The starting design is a nanobody of 118 residues, modelled against a nucleotidyltransferase from Campylobacterota. The target sequence may be one domain of that enzyme.

Target sequence: MDKTTLLLKLKALQPIYQKEGVLLLGIFGSYARGEEKEMSDIDILIETTPQFLKTYKGFRAFSKLDEMKEELEKIFQKNIDFVDKEGLKQHNNSYILENTLYVS

Starting design: QVQLVESGGGLVQAGGSLRLSCAASGFSLRLADNAWFRRAPGKEREFVAMISSRRKIMFYTDSVKGRFTISRDHAKNTVSLQMNSLRPEDTAVYYCATELLATGREYWGQGTRVTVSA

Residues are numbered sequentially along each chain, without an antibody scheme. All structures and outcomes here are computed predictions, untested at the bench.

The binder leans mostly on CDR2. Its Phe59 sits among target Thr48, Phe52, Leu53, Ala61, Phe62 and Leu65, and its Ile57 lies against target Phe62, Leu65 and Phe82. Binder Met50 and Ser52 also touch target Phe62, binder Lys56 pairs its backbone with that of target Asp84, and binder Arg55 lies near the similarly charged target Lys69. The target has a Phe59 of its own, which rests on binder Asp33, Ala35, Met50, Ala97, Glu99 and Glu106.

Each variant is made from and compared with the reference, the best design so far, beginning with this one.

Q: What happens when S52I and F59Y are made together in CDR2?

A: The pair is predicted to diminish binding and is dropped. In the reference, binder Ser52 touches target Phe62 and binder Phe59 fills the largely nonpolar pocket beside it. The variant has no reliable placement on the target, and this comparison cannot divide the blame between the edits.

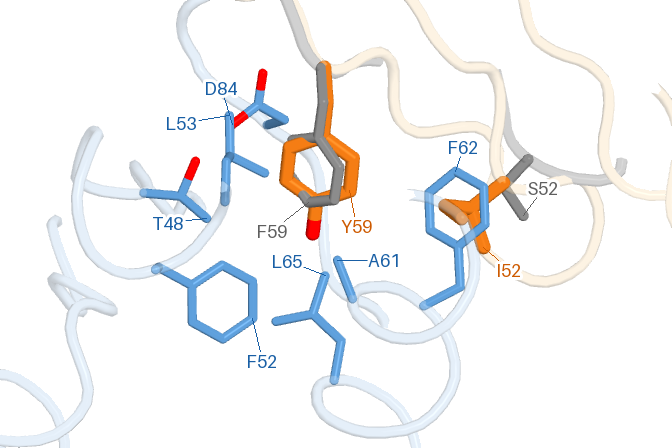
F59Y and S52I laid onto the reference pose, with old side chains gray, new ones orange and target residues, including Leu53, Phe62 and Leu65, blue. Throughout, dashed lines are the polar contacts of just the one model drawn; a bond that most other predictions lack is treated as absent in the text.

Q: How does F59Y fare alone?

A: It gives a poorer predicted binder, again without a dependable pose, so phenylalanine stays. Tyrosine adds only a hydroxyl, but a buried hydroxyl needs room and a hydrogen-bond partner. The pocket lined by target Leu53, Ala61, Phe62 and Leu65 may lack one or both.

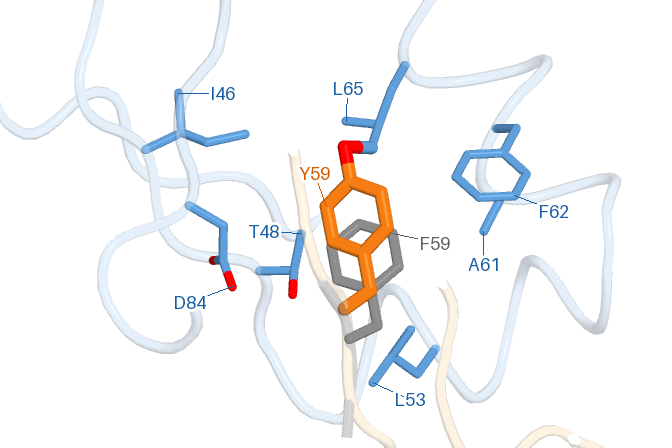
F59Y among target Thr48, Leu53, Ala61, Phe62 and Leu65.

Q: What does D33M do in CDR1?

A: The calculation disfavors it, and the reference stands. Binder Asp33 lies against target Phe59 and Phe62, whereas the methionine variant finds no convincing fit. Methionine often suits aromatic neighbors, so its greater length may be the difficulty.

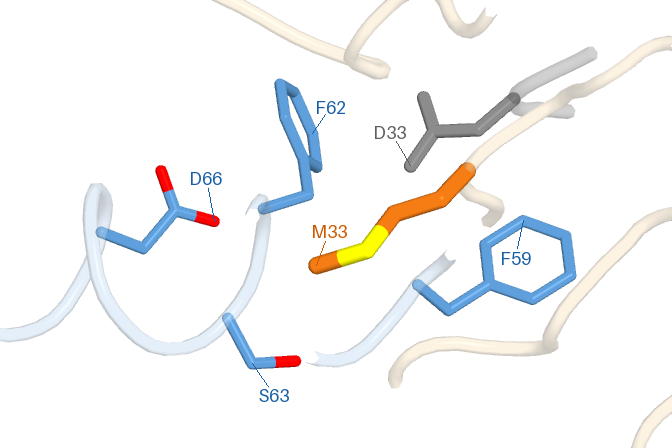
D33M near target Phe59, Phe62, Ser63 and Asp66.

Q: What comes of pairing A32G in CDR1 with M58L in CDR2?

A: The edits are predicted to be tolerated, with no clear gain, and are not kept. Binder position 32 makes no consistent contact in either form, and Leu58 rests on target Gly87 and His91 as methionine does. Binder Ile57 loses touch with target Phe82 at no evident net cost.

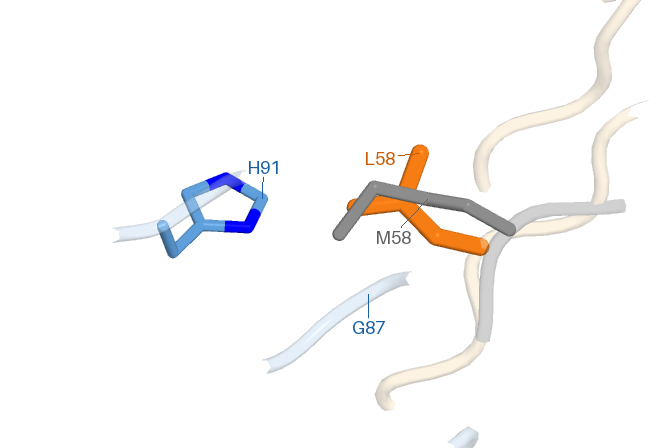
M58L beside target Gly87 and His91.

Q: How does K56T, which removes a positive charge from CDR2, compare?

A: Predicted binding is about the same, and lysine remains. Threonine keeps both the contact with target Val83 and the backbone hydrogen bond to target Asp84. Neither requires a charged tip, which may explain the indifference.

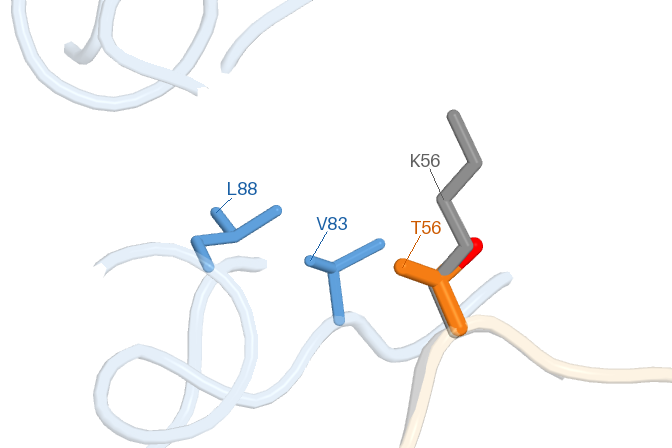
K56T with target Val83 and Leu88.

Q: What is the effect of S52L?

A: It is predicted to be damaging and is set aside. Binder Ser52 fits against target Phe62, but with leucine the binder cannot be placed with confidence. The space is plausibly too tight for a larger side chain, which would also fit the earlier variant containing isoleucine here.

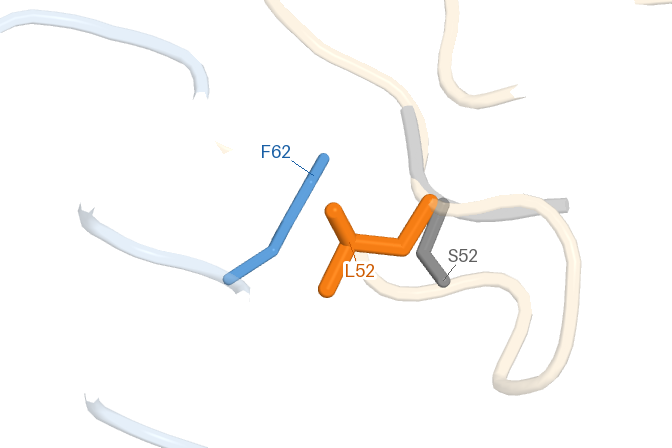
S52L laid onto the reference pose beside target Phe62.

Q: What follows from F59S in the binder?

A: Binding is predicted to diminish, so the reference holds. The ring that contacts target Leu53, Phe62, Leu65 and their neighbors is gone, and no trustworthy pose emerges. A small, polar serine would presumably leave the pocket mostly empty.

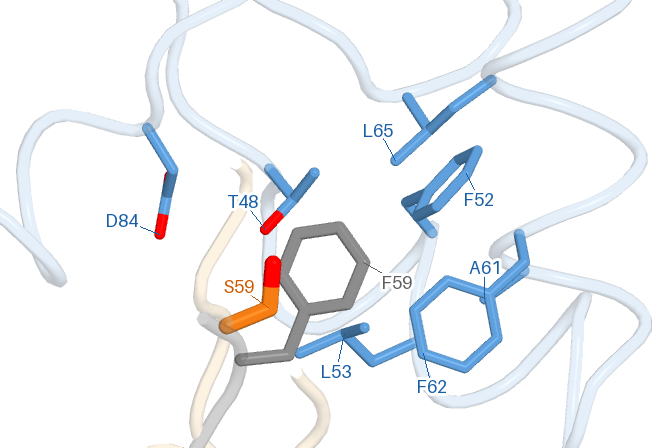
F59S among target Thr48, Phe52, Leu53, Phe62 and Leu65.

Q: How do R54N and M58Y fare together in CDR2?

A: They are predicted to boost binding, and this variant becomes the reference. Binder Arg54 has no lasting contact, while Asn54 grazes target Asp81. Binder Tyr58 takes over the packing against target Gly87 and His91. Nearby, binder Lys56 gains a salt bridge with target Asp81, and binder Ile57 reaches target Val83. The loop seems to settle more closely on the target strand, though neither edit can be credited alone.

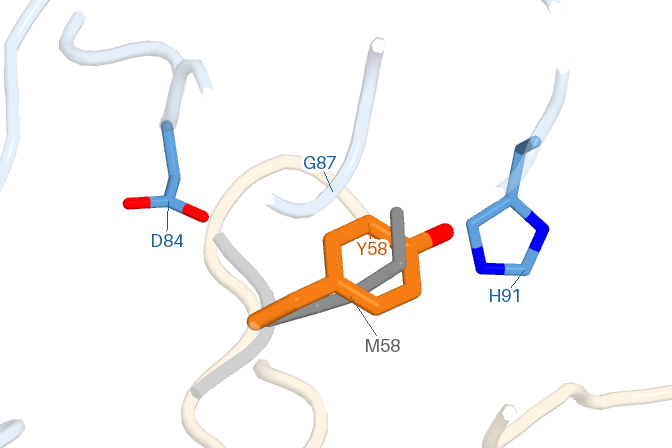
M58Y with target Asp84, Gly87 and His91.

Q: What about D33F combined with I57V?

A: This is a poorer predicted binder, and neither edit is retained. Binder Phe33 meets target Phe59 and Phe62, as aspartate does. Binder Val57, a carbon smaller than isoleucine, keeps target Phe62, Phe82 and Asp84 but loses Leu65 and Val83. Thinner packing is a possible cause, as is the added bulk at binder position 33.

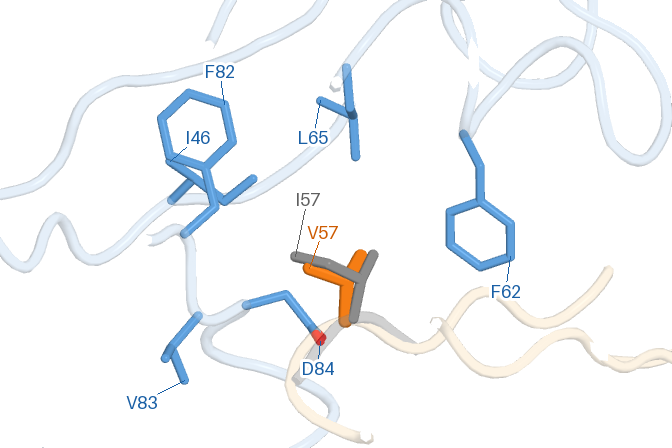
I57V among target Phe62, Leu65, Phe82 and Val83.

Q: What does A35F do at the end of CDR1?

A: It is predicted to be severely damaging, and alanine stays. Binder Ala35 lies against target Phe59, and the variant has no credible docked position. The new ring probably claims space that the target's ring needs.

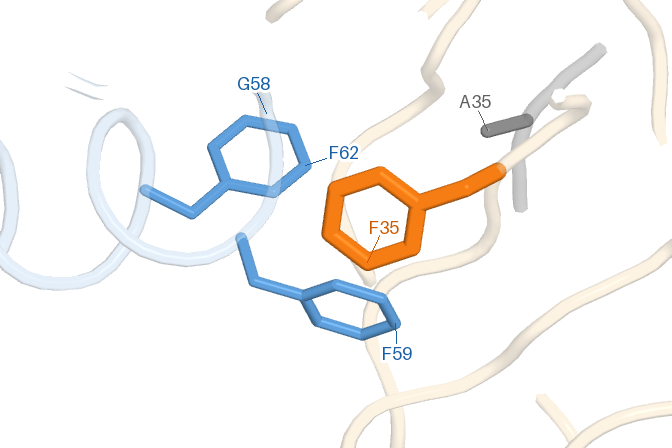
A35F near target Gly58, Phe59 and Phe62.

Q: What happens when R55E reverses a charge in CDR2?

A: The calculation strongly favors it, and it joins the reference. Binder Arg55 has no stable contact at this stage, and Glu55 only brushes target Gly87 and His91, too little to explain so large a gain. Electrostatics may contribute, since the arginine lies near the positive target Lys69 in the starting design.

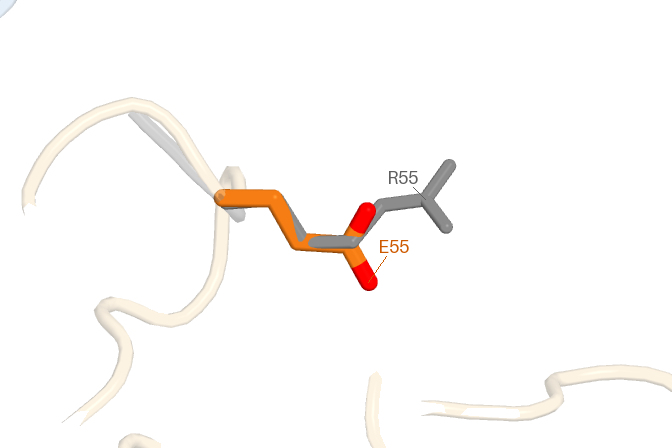
R55E, with no target residue close enough to be drawn.

Q: How does D33N compare?

A: It is predicted to be advantageous and is carried forward. Binder Asn33 touches the same target Phe59 and Phe62 as aspartate. Asparagine keeps the size while shedding the charge, so it is probably cheaper to bury beside these rings. Methionine and phenylalanine are also uncharged but appear in disfavored variants, suggesting that compactness or polarity matters too.

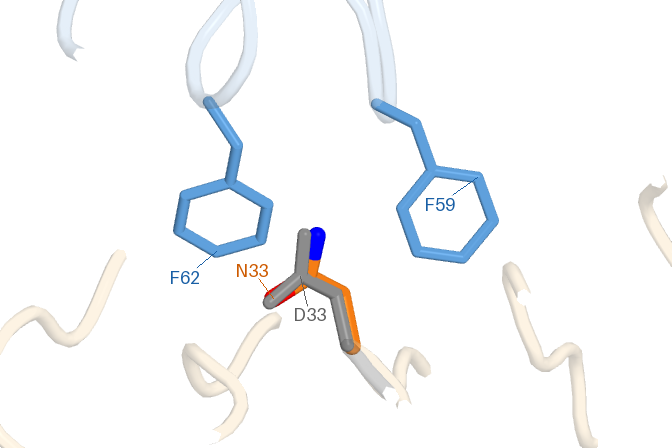
D33N against target Phe59 and Phe62.

Q: What results from E55V together with K56Y?

A: The variant is a far poorer predicted binder and is discarded. In the current reference, binder Glu55 has a backbone hydrogen bond with target His91, which valine only skims. Binder Tyr56 keeps the contact with target Val83 and the backbone bond to Asp84, but loses the salt bridge to Asp81. Binder Tyr58 also trades target Asp84 and Glu86 for His91. The lost polar links may account for the drop, but the two edits cannot be separated.

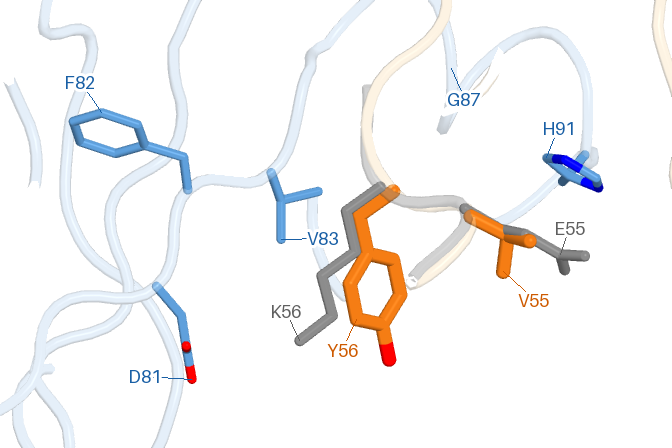
K56Y and E55V with target Asp81, Val83, Gly87 and His91.

Q: What does shortening a CDR2 side chain with M50A do?

A: It is predicted to be tolerated, leaving the reference as it is. Binder Ala50 still touches target Phe62 but gives up Gly58. Meanwhile binder Phe59 picks up target Phe52, and binder Asp62 picks up target Pro50, which may offset the loss.

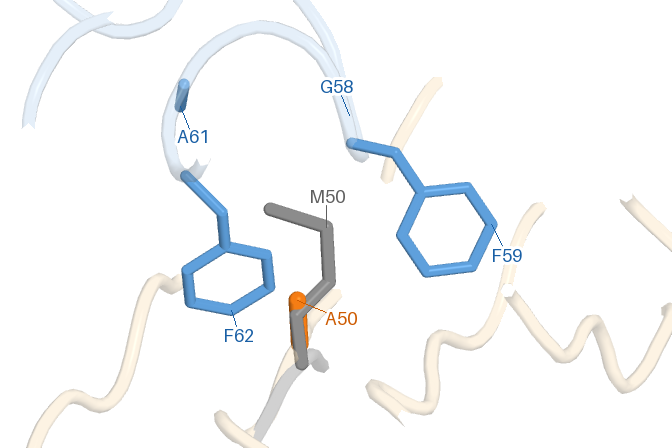
M50A beside target Gly58, Phe59, Ala61 and Phe62.

Q: How do F59L in CDR2 and E99L in CDR3 fare as a pair?

A: They are disfavored by the calculation and left behind. Binder Leu59 keeps target Thr48, Leu53 and Phe62 but no longer reaches Ala61 or Leu65, and binder Ile57 also loses target Leu65. Binder Leu99 touches target Phe59 just as glutamate does. An underfilled pocket is a reasonable inference, although E99L may share the cost.

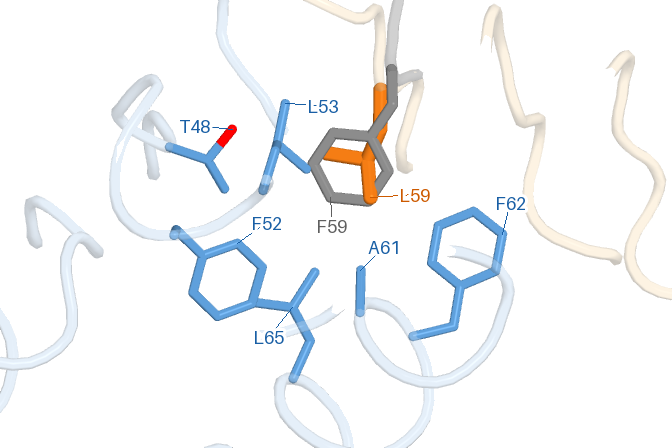
F59L among target Thr48, Leu53, Ala61, Phe62 and Leu65.

Q: What is the effect of A97F in CDR3?

A: It is predicted to diminish binding greatly, so alanine is retained. Binder Ala97 contacts target Phe59, whereas the much larger phenylalanine holds no steady contact at all. As at binder position 35, a small residue seems to leave room for the target's ring.

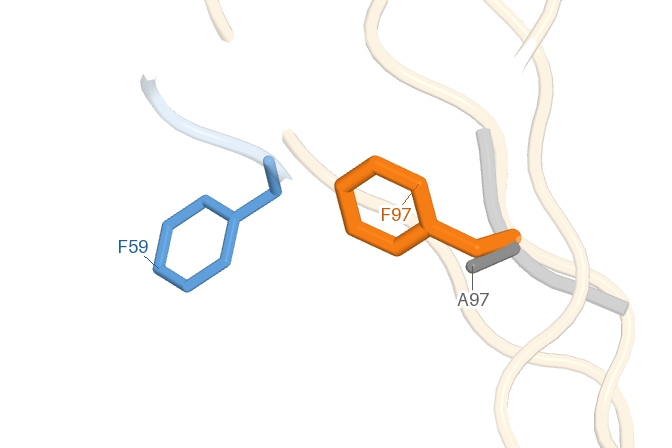
A97F near target Phe59.

Q: How does I57M compare?

A: It makes a poorer predicted binder and is not adopted. Methionine retains target Ile46, Leu65, Phe82, Val83 and Asp84 but loses Phe62. The branched, less flexible isoleucine may be better shaped to span the gap between the target's helix and strand.

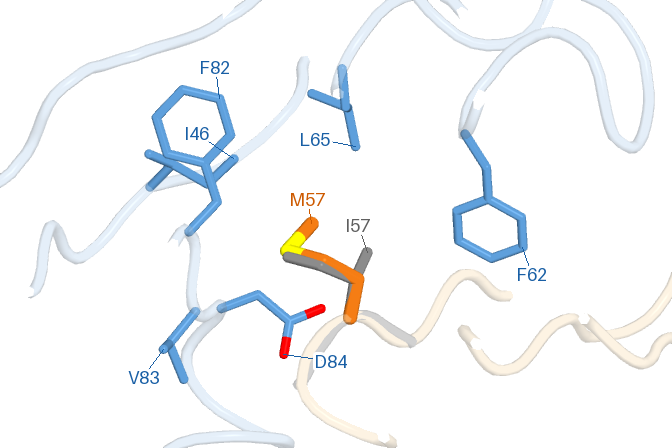
I57M among target Ile46, Phe62, Leu65 and Phe82.

Q: What comes of K56R?

A: The calculation finds little difference, and lysine keeps its place. Arginine preserves the salt bridge to target Asp81, the contact with Val83 and the backbone bond to Asp84. Its extra packing against target Asp81 brings no apparent benefit.

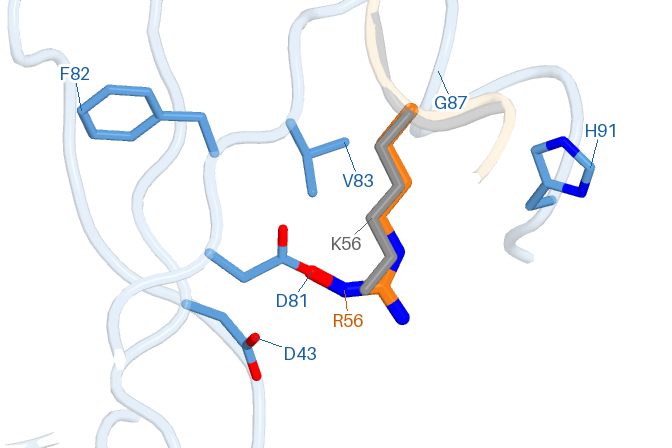
K56R with target Asp43, Asp81, Phe82 and Val83.

Q: What does I57R do?

A: It is strongly disfavored, and isoleucine remains. Arginine forms a salt bridge with target Asp66 and still touches Phe62 and Leu65, but abandons Ile46, Phe82, Val83 and Asp84. Binder Tyr58 also loses its backbone hydrogen bond with target Asp84. The new charge pair apparently cannot repay the lost packing along the strand.

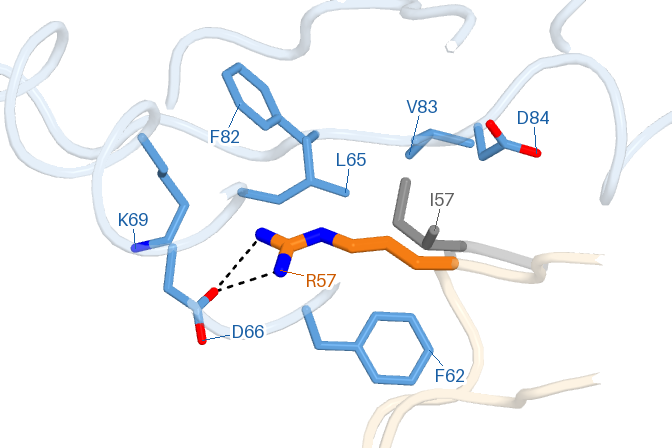
I57R with target Phe62, Leu65, Asp66 and Phe82.

The best design overall carries D33N, R54N, R55E and M58Y. It is a far better predicted binder than the start, and its interface is modelled with confidence.

Final design: QVQLVESGGGLVQAGGSLRLSCAASGFSLRLANNAWFRRAPGKEREFVAMISSNEKIYFYTDSVKGRFTISRDHAKNTVSLQMNSLRPEDTAVYYCATELLATGREYWGQGTRVTVSA

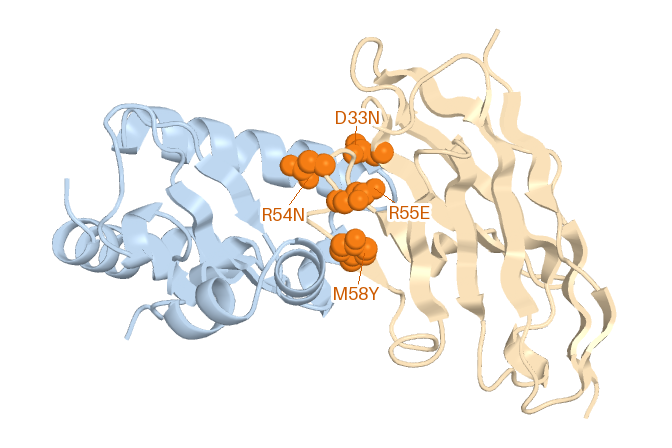
The whole final complex, with the target pale blue, the binder pale orange and the side chains that differ from the start as orange spheres.

Against this target, the predictions favor an interface built on two closely fitted nonpolar residues in CDR2. Binder Phe59 fills the pocket formed by target Thr48, Leu53, Ala61, Phe62 and Leu65, while binder Ile57 spans from target Phe62 and Leu65 to the strand around Phe82. Around the target's own Phe59, they favor small residues: alanine at binder positions 35 and 97, and a compact, neutral asparagine at 33.

At the polar edge, the predictions prefer glutamate to arginine at binder position 55, and favor Asn54 and Tyr58 as a pair. Lysine or arginine at binder position 56 can bridge to target Asp81 while the backbone bonds to Asp84, although threonine is tolerated in the starting design, which lacks that bridge. Binder position 50 accepts methionine or alanine.

The changes to avoid, by the same predictions, are bulk at binder positions 35, 52 and 97, a long side chain at 33, a hydroxyl or a smaller residue at 59, a flexible or charged replacement at 57, and the joint replacement of Glu55 and Lys56 by valine and tyrosine.